Engineer: The target is Rieske domain-containing protein.
Target sequence: MWVKVLDSAPKEGTMVKVTADDKNLFVTMNNGTLYAAENRCPHEDIELTLGCLKGNRVKCSLHGYSFDLVTGDSSEEDVDNMLTYPVKQENNEIYIEV
Starting antibody, heavy then light variable domain, each numbered sequentially: VH: EVQLVESGGGLIQPGGSLRLSCVVSGFTFSKYAMSWIRQAPGKGLEWVSVITFNGITYYADSVKGRFTISRDSSQNTLYLQMNSLRAEDTAVYYCARVYNYFSAWGQGTLVTVSS VL: DIQMTQSPSPLSASVGDRVTITCQASQDVDDFVNWYQQKPGKAPKLLIHDADKLHAGVPSRFSGSGSGTDFTFTISSLQPEDIATYYCQQDFGLQPTFGGGTKVEIK

Backbone model:
Amino acid sequence: MWVKVLDSAPKEGTMVKVTADDKNLFVTMNNGTLYAAENRCPHEDIELTLGCLKGNRVKCSLHGYSFDLVTGDSSEEDVDNMLTYPVKQENNEIYIEV
Amino acid sequence: EVQLVESGGGLIQPGGSLRLSCVVSGFTFSKYAMSWIRQAPGKGLEWVSVITFNGITYYADSVKGRFTISRDSSQNTLYLQMNSLRAEDTAVYYCARVYNYFSAWGQGTLVTVSS
Amino acid sequence: DIQMTQSPSPLSASVGDRVTITCQASQDVDDFVNWYQQKPGKAPKLLIHDADKLHAGVPSRFSGSGSGTDFTFTISSLQPEDIATYYCQQDFGLQPTFGGGTKVEIK
Repeated sequence: MWVKVLDSAPKEGTMVKVTADDKNLFVTMNNGTLYAAENRCPHEDIELTLGCLKGNRVKCSLHGYSFDLVTGDSSEEDVDNMLTYPVKQENNEIYIEV
Repeated sequence: EVQLVESGGGLIQPGGSLRLSCVVSGFTFSKYAMSWIRQAPGKGLEWVSVITFNGITYYADSVKGRFTISRDSSQNTLYLQMNSLRAEDTAVYYCARVYNYFSAWGQGTLVTVSS
Repeated sequence: DIQMTQSPSPLSASVGDRVTITCQASQDVDDFVNWYQQKPGKAPKLLIHDADKLHAGVPSRFSGSGSGTDFTFTISSLQPEDIATYYCQQDFGLQPTFGGGTKVEIK
């Protein structure tokens, strides 16, 4: 099910916090590509939008773990992967499939 | 020990189709993203596709619309469906386990597209 | 796509020599560069990840450095078993791309 979450794409290099189907998510535009993921560090219950982007990864502000925007891969094997979601832009609006 | 074994390569005419398989063992398949990387004879490495641990797919522009990556966790198997094959798709196709980088590779299966 | 340009290619050196391979990215890729070794007839093998981090089980004679656009891979003392082609690969963008490879031979 595709849910509208934004009226327009985030600015390049920014993360925007959104909610879809009662899930706390974020959308980011990184190197011209849209990504969507769960806005929760798998190690701690801190929001990933409080951290920063570095390349194709989001870095958690608390312990410095990072997660790949494409694969969700955690920088540490003993930390769970970030859950990613399909995202698309239609008529300037942003949708996530939940 | 980690093992990845590709199969399904062969000789095919342009416009034809093949399905490659990669059977894995020695790790929890469902935990990892998986990728296909190819190497044309005498040439370098070219990324083809990735499927994430939760099933999201991405493709190189050169294969988008023609190739489909998929996985079957019950059989520990990664697939690549290749349709509308072209001569430039001729290569050894490797499957690779992804964890931030290509941490384990199979030995490859040769696909030759020739008229 | 981010282009990765390797040099030299090919490279001939003597056993015991210090071997240096460079890779230049077409844009800033931070430290998201990996190095792979491929021996003739074999699959590639990861040696270095994230510019300078040695993968588990890889001999300490292999090392990497760099950030931004310029990256270096070094074999401190070349061994006969190091005859291979070496590839850099960026993991910064959506699509991973590889350098053209550097074939290392014993002269």

Analyst: Both the complexes and their binding outcomes are computed, by scoring interfaces that a model built; nothing here is measured.

Engineer: The first design combines heavy Tyr58Val, heavy Tyr99Val and light Leu94Glu. How does it compare with the starting antibody, our first reference?

Analyst: It is far inferior by the score, so the reference stays. In the reference, heavy Tyr99, in CDR-H3, lies against target Asp73, Ser74 and Glu77, and its side chain hydrogen-bonds to Asn81 and to the backbone of Ser74 and Glu76. Heavy Tyr58 (CDR-H2) and light Leu94 (CDR-L3) both rest on target Val70. With the mutations, the model finds no reliable placement. Valine's side chain cannot hydrogen-bond, which probably hurts at heavy 99, but the three changes cannot be separated.

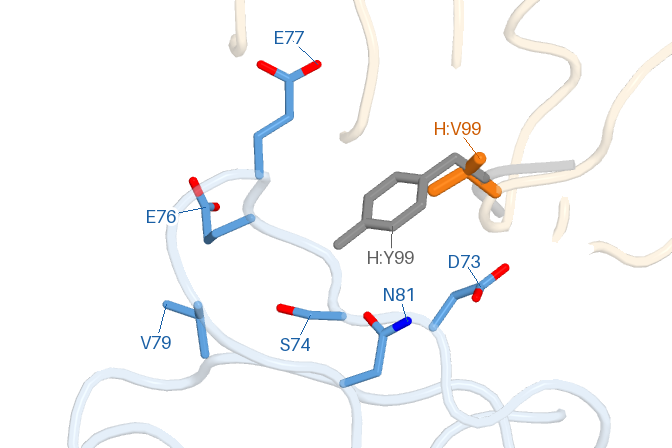
Heavy Tyr99Val, with the old side chain in gray, the new one in orange and target residues including Asp73, Ser74 and Asn81 in blue. These views use one predicted model apiece and draw its polar contacts as dashes; some don't hold up in repeat predictions, and the text doesn't count them.

Engineer: Against the same reference, what about heavy Ala33Gly, heavy Asn54Asp and light Pro96Leu?

Analyst: Predicted affinity decreases sharply, and the reference is unchanged. Heavy Ala33 (CDR-H1) touches target Thr71. Heavy Asn54 (CDR-H2) contacts Leu83 and hydrogen-bonds to the backbone of Thr84. Light Pro96 has no steady contact to lose. The mutated complex has no dependable pose, so the contacts cannot assign blame. Asp54 does add a negative charge to a target surface that already carries several, a possible handicap.

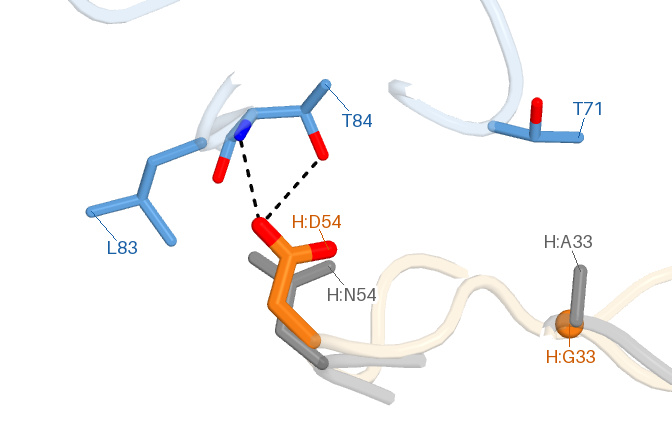
Heavy Asn54Asp and heavy Ala33Gly, near target Thr71, Leu83 and Thr84.

Engineer: Next, heavy Phe53Leu, heavy Tyr99Ser and light Asp30Thr.

Analyst: This design is predicted to be strongly deleterious and is not carried forward. Heavy Phe53 (CDR-H2) covers target Asn81 and Leu83, while light Asp30 (CDR-L1) forms a salt bridge with Lys54. Threonine has no charge with which to keep that bridge, and serine is much smaller than the tyrosine it replaces at heavy 99. Either could matter; again the model settles on no clear interface.

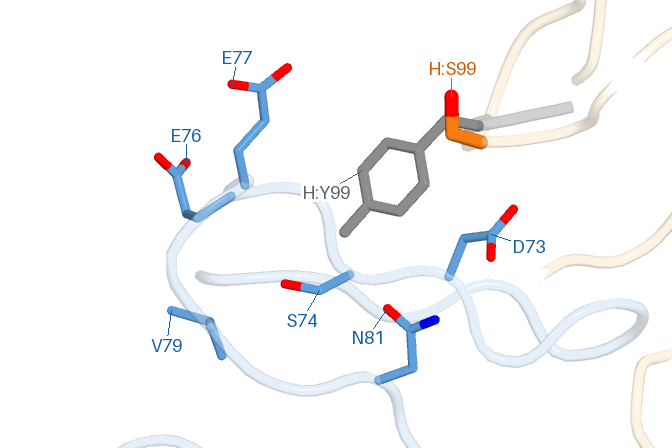
Heavy Tyr99Ser, with target residues including Asp73, Ser74, Glu77 and Asn81.

Engineer: Now a single mutation, heavy Thr52Ser in CDR-H2.

Analyst: It is expected to enhance affinity, and it becomes the new reference. Ser52 keeps the contact that Thr52 made with target Thr71, and heavy Tyr58 now also reaches Tyr35. Serine is the smaller residue, which may let the neighboring loop settle closer, though the contacts only hint at this.

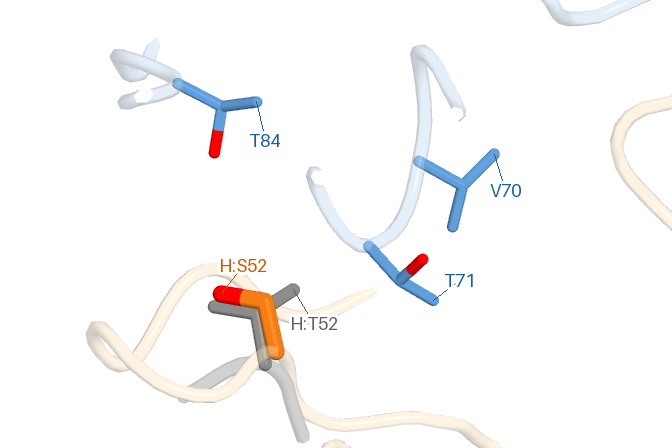
Heavy Thr52Ser, near target Val70, Thr71 and Thr84.

Engineer: With Ser52 in place, what does light Leu94Asn do on its own?

Analyst: It is predicted to be neutral, so Leu94 stays. The leucine rests on target Thr33 and Val70. Asparagine trades that for hydrogen bonds to Thr33, Tyr35 and the backbone of Asn31. Meanwhile light Asp91 comes close to target Asp68, and two negative charges repel, which may offset some of the gain.

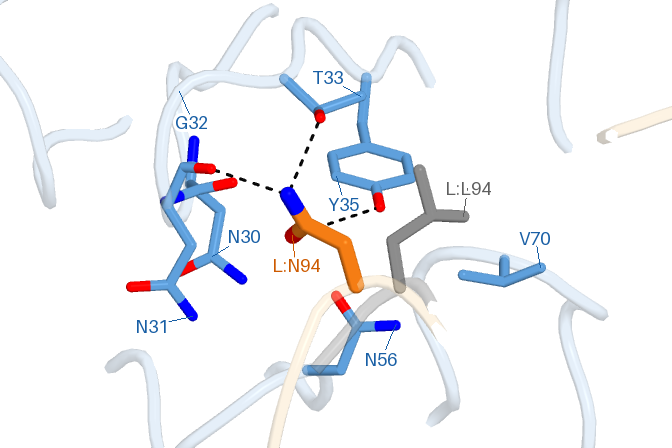
Light Leu94Asn, with target residues including Asn31, Thr33, Tyr35 and Val70.

Engineer: And heavy Lys31Asn, heavy Val50Trp and light Gln27Thr together?

Analyst: Computed binding goes down steeply; the reference holds. The original residues contribute little here: heavy Lys31 (CDR-H1) only grazes target Asn81, heavy Val50 (CDR-H2) lightly meets Val70 and Thr71, and light Gln27 has no steady contact. Tryptophan is far larger than valine, so crowding at heavy 50 is a plausible cause. Without a trustworthy pose it remains a guess.

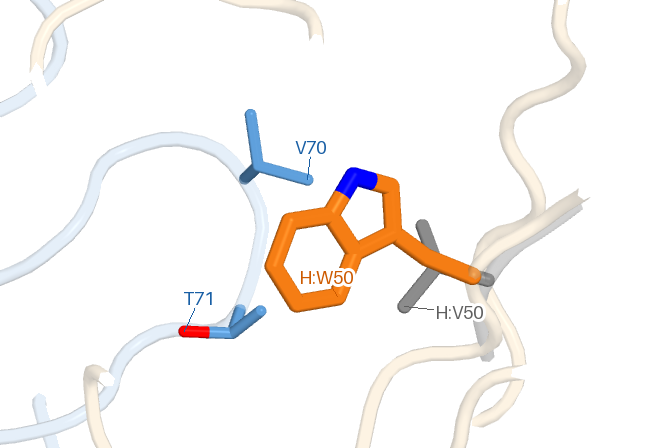
Heavy Val50Trp, near target Val70 and Thr71.

Engineer: The next design has heavy Asn54Ser, heavy Val98Trp and light Phe92Leu.

Analyst: It is far inferior to the reference by the score and is dropped. Heavy Asn54 loses its modelled hydrogen bond to the backbone of Thr84. Light Phe92 (CDR-L3) had rested on target Gly55 and paired backbone to backbone with Asn56. Heavy Val98 (CDR-H3) sat only lightly near Thr71 and Asp73, so the bulk of tryptophan may be poorly accommodated there. No single change can be singled out.

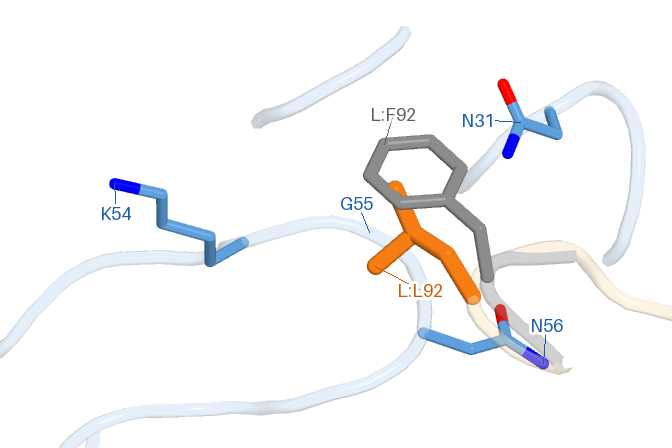
Light Phe92Leu, laid onto the earlier design's pose, near target Lys54, Gly55 and Asn56.

Engineer: What of heavy Phe53Ser, light Phe32Tyr and light Leu94Asp?

Analyst: The net effect is neutral, and none of the three is kept. Ser53 gives up heavy Phe53's contacts with target Asn81 and Leu83, and heavy Ser52 loses Thr71. On the light chain, Tyr32 keeps Lys54 and Arg57 and adds a hydrogen bond to the backbone of Lys54, Asp94 hydrogen-bonds to Thr33, and Asp50 forms a salt bridge with Arg57. Light Asp91 again nears target Asp68. Gains and losses appear to balance.

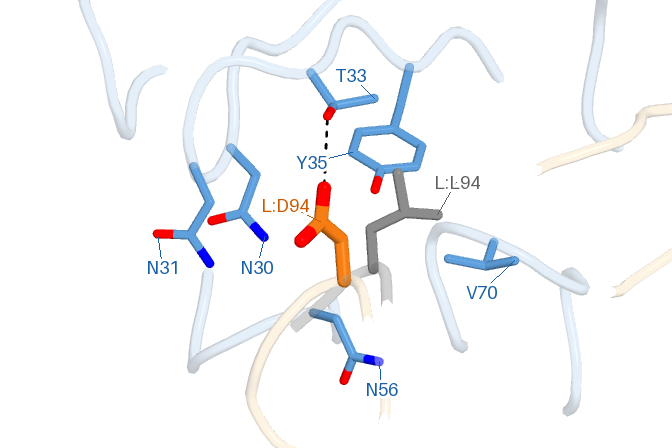
Light Leu94Asp, with target residues including Thr33, Tyr35 and Val70.

Engineer: Light Leu94Pro, alone?

Analyst: Predicted affinity stays about the same, so leucine remains in the reference. Pro94 still rests on target Thr33 but exchanges Val70 for Asn31. Both side chains are nonpolar, which fits one modest contact replacing another.

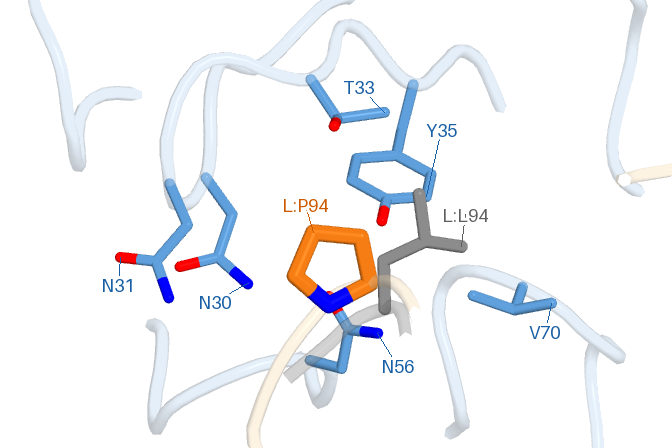
Light Leu94Pro, with target residues including Asn31, Thr33 and Val70.

Engineer: Light Phe92Met, also alone?

Analyst: No real change is predicted, and Phe92 stays. Met92 keeps both the contact with target Gly55 and the backbone pairing with Asn56. Light Phe32 gains Gly55, while light Asp30 loses its salt bridge with Lys54. Methionine is also large and nonpolar, so it seems an adequate stand-in.

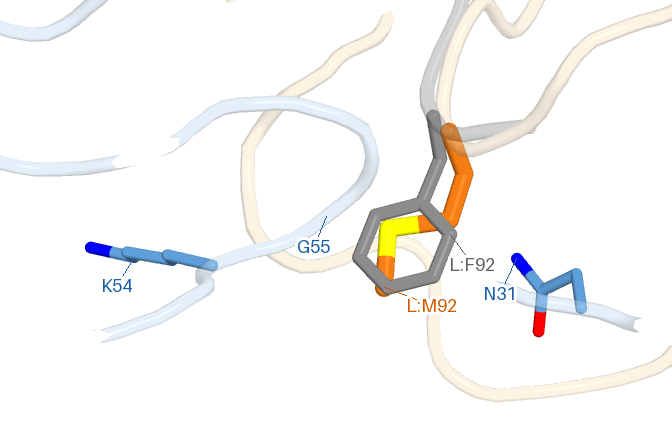
Light Phe92Met, near target Asn31, Lys54 and Gly55.

Engineer: Then heavy Ser52Tyr, heavy Ile56Arg and light Asp91Ile.

Analyst: Affinity is expected to be greatly reduced, and the reference stands. Heavy Ile56 (CDR-H2) lies on target Thr84, Tyr85 and Pro86, heavy Ser52 on Thr71, and light Asp91 (CDR-L3) bridges to Arg57. The mutations put a charge in place of a greasy side chain, a bulky ring in place of a small residue, and an uncharged group in place of a salt-bridge partner. Any of these could contribute, and no confident interface survives to tell them apart.

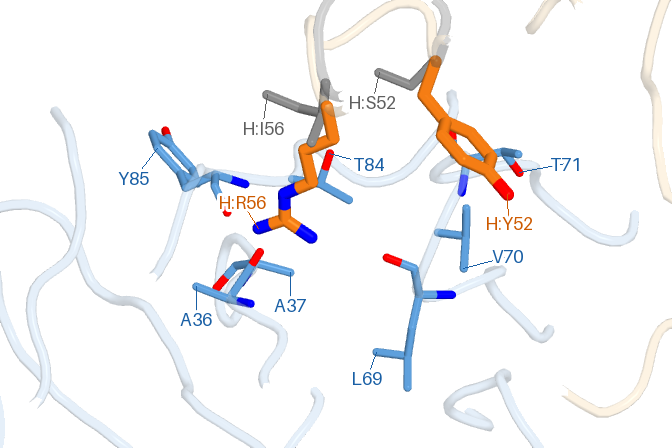
Heavy Ile56Arg and heavy Ser52Tyr, laid onto the earlier design's pose, with target residues including Thr71, Thr84 and Tyr85.

Engineer: How about heavy Phe53Arg, heavy Ile56Val and light Asp91Asn?

Analyst: By the score it matches the reference, so nothing is carried forward. Heavy Arg53 leaves target Leu83 but forms a salt bridge with Asp73 and hydrogen-bonds to the backbone of Thr71. Val56 retains all three of isoleucine's contacts, as its similar character would suggest. Against that, Asn91 loses the salt bridge with Arg57, and heavy Tyr99 loses its hydrogen bond to the backbone of Ser74.

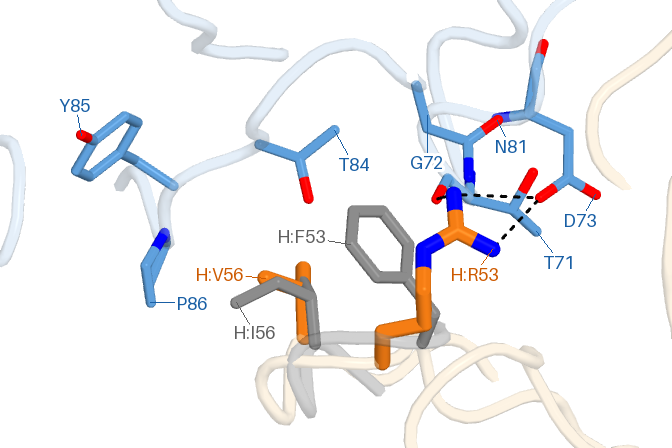
Heavy Phe53Arg and heavy Ile56Val, with target residues including Asp73, Asn81, Thr84 and Tyr85.

Engineer: Heavy Ser52Ala, heavy Ile56Pro and heavy Tyr58Arg all fall in CDR-H2. What happens there?

Analyst: The combination is predicted to be severely deleterious, leaving the reference as it was. Heavy Tyr58 was touching target Tyr35 and Val70, a largely nonpolar pairing that a charged arginine probably suits less well. Proline could also disturb the loop at position 56. The model gives no firm pose, so the shares are unknown.

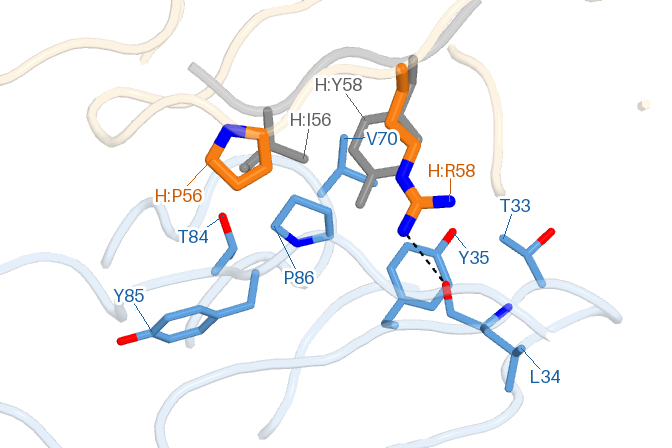
Heavy Tyr58Arg and heavy Ile56Pro, with target residues including Tyr35, Val70, Thr84 and Tyr85.

Engineer: Next come heavy Ile56Val, heavy Tyr58Trp and light Leu94Asn.

Analyst: This design is superior by the score, and all three mutations enter the reference beside Ser52. Heavy Trp58 keeps target Tyr35 and Val70, adds Thr33, and hydrogen-bonds to the backbone of Val70. Val56 holds Thr84, Tyr85 and Pro86, while light Asn94 hydrogen-bonds to Thr33 and rests on Tyr35. Asn94 was neutral alone, so tryptophan's larger aromatic surface is a likely contributor, but no design isolates it.

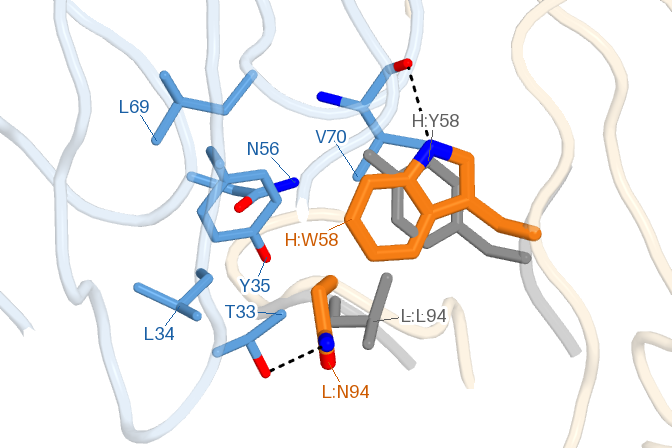
Light Leu94Asn and heavy Tyr58Trp, with target residues including Thr33, Tyr35 and Val70.

Engineer: Against that new reference, heavy Tyr32Arg, heavy Asn54Gly and light Gly93Ser?

Analyst: Computed binding goes down, and the reference is retained. Heavy Tyr32 (CDR-H1) loses its hydrogen bond to target Glu77, with Arg32 merely brushing Asn81. Gly54 has no side chain to replace asparagine's hydrogen bond to the backbone of Thr84, a probable part of the loss. Light residue 93 makes the same faint contact with Asn56 either way. Heavy Trp58 and light Asp91 also lose polar contacts, to the Val70 backbone and Arg57.

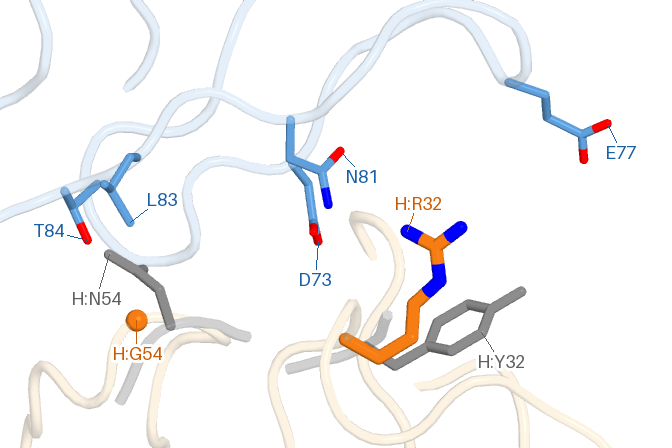
Heavy Asn54Gly and heavy Tyr32Arg, with target residues including Glu77, Asn81, Leu83 and Thr84.

Engineer: Heavy Asn100Asp, by itself, in CDR-H3?

Analyst: It is predicted to be strongly deleterious, so Asn100 stays. The backbone hydrogen bond to target Asp73 survives, but the side chain's bond to the backbone of Ser74 is gone. Asp100 gains a salt bridge with Arg57, yet light Asp91 loses its own, and the new charge sits near target Asp68. Repulsion between like charges is the likely problem.

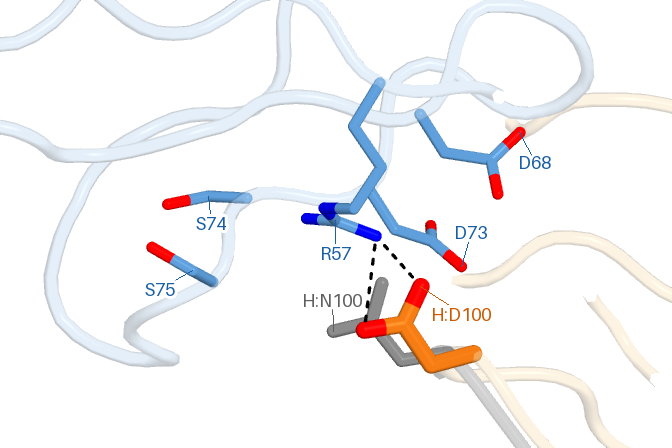
Heavy Asn100Asp, with target residues including Arg57, Asp68, Asp73 and Ser74.

Engineer: What about light Asp30Glu, light Phe32His and light Asn94Phe?

Analyst: Predicted affinity is essentially unchanged, and the reference keeps its own residues. Glu30 still touches target Lys54 but without the salt bridge, His32 has only a faint contact with Arg57, and Phe94 gives up asparagine's hydrogen bond to Thr33. Light Asp91 loses Arg57 too. The contacts do not explain why so many losses cost so little.

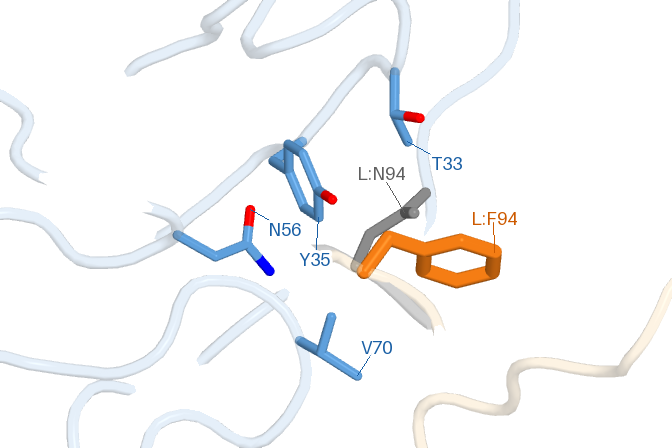
Light Asn94Phe, with target residues including Thr33, Tyr35 and Val70.

Engineer: And heavy Tyr99Lys with light Val29Ile and light Gln95Pro?

Analyst: The set is predicted to be beneficial and becomes the reference. Heavy Lys99 keeps target Asp73 and the hydrogen bond to Asn81, though it gives up Ser74 and Glu77. Its positive charge probably suits this acidic stretch. Light residues 29 and 95 have no steady target contact before or after, so any part they play is unexplained. Light Asn94 shifts from bonding Thr33 to resting on Val70.

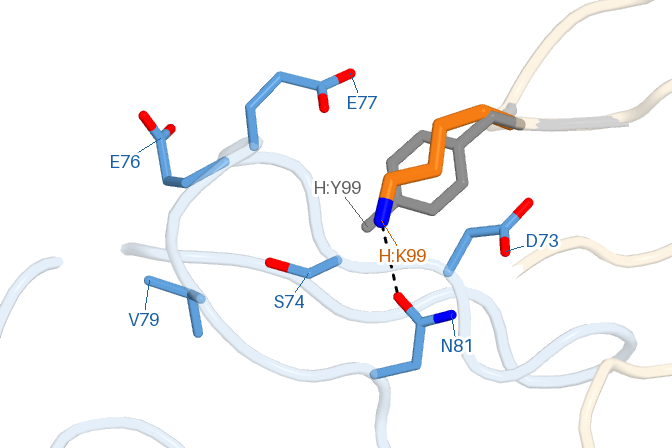
Heavy Tyr99Lys, with target residues including Asp73, Glu76, Glu77 and Asn81.

Engineer: Which design ends up best overall?

Analyst: This last one, which is predicted to be far superior to the starting antibody. It carries heavy Thr52Ser, Ile56Val, Tyr58Trp and Tyr99Lys, and light Val29Ile, Leu94Asn and Gln95Pro.
Final antibody, heavy then light: VH: EVQLVESGGGLIQPGGSLRLSCVVSGFTFSKYAMSWIRQAPGKGLEWVSVISFNGVTWYADSVKGRFTISRDSSQNTLYLQMNSLRAEDTAVYYCARVKNYFSAWGQGTLVTVSS VL: DIQMTQSPSPLSASVGDRVTITCQASQDIDDFVNWYQQKPGKAPKLLIHDADKLHAGVPSRFSGSGSGTDFTFTISSLQPEDIATYYCQQDFGNPPTFGGGTKVEIK

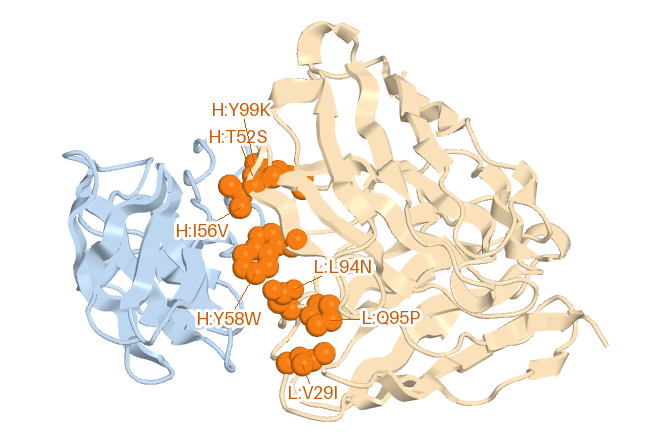
The whole final complex, with the target in pale blue, the antibody in pale orange and the side chains that differ from the start as orange spheres.

Engineer: So what does this target want from a binder?

Analyst: The predictions favor a heavy chain that does most of the work. Position 58 seems to want a large aromatic against target Thr33, Tyr35 and Val70; valine and arginine appear only in designs that fail badly. Position 56 suits a branched nonpolar side chain, isoleucine or valine, over Thr84, Tyr85 and Pro86. At 52, serine beats threonine in a direct comparison.

Heavy 54 is best left as asparagine, bonded to the Thr84 backbone: aspartate, serine and glycine all come with losses, though never alone. Heavy 99 favors a long side chain that can reach Asn81, tyrosine or lysine, over valine or serine. Heavy 100 should stay asparagine, since aspartate alone is costly.

The light chain looks more forgiving. Position 94 accepts several residues, 92 takes phenylalanine or methionine, and 32 tolerates tyrosine or histidine in mixed designs. Heavy 53 is similarly permissive, with serine and arginine both tolerated in company.

What to avoid, above all, is new negative charge near target Asp68 and Asp73. Tryptophan at heavy 50 or 98 is also a poor bet, though each was seen only alongside other mutations.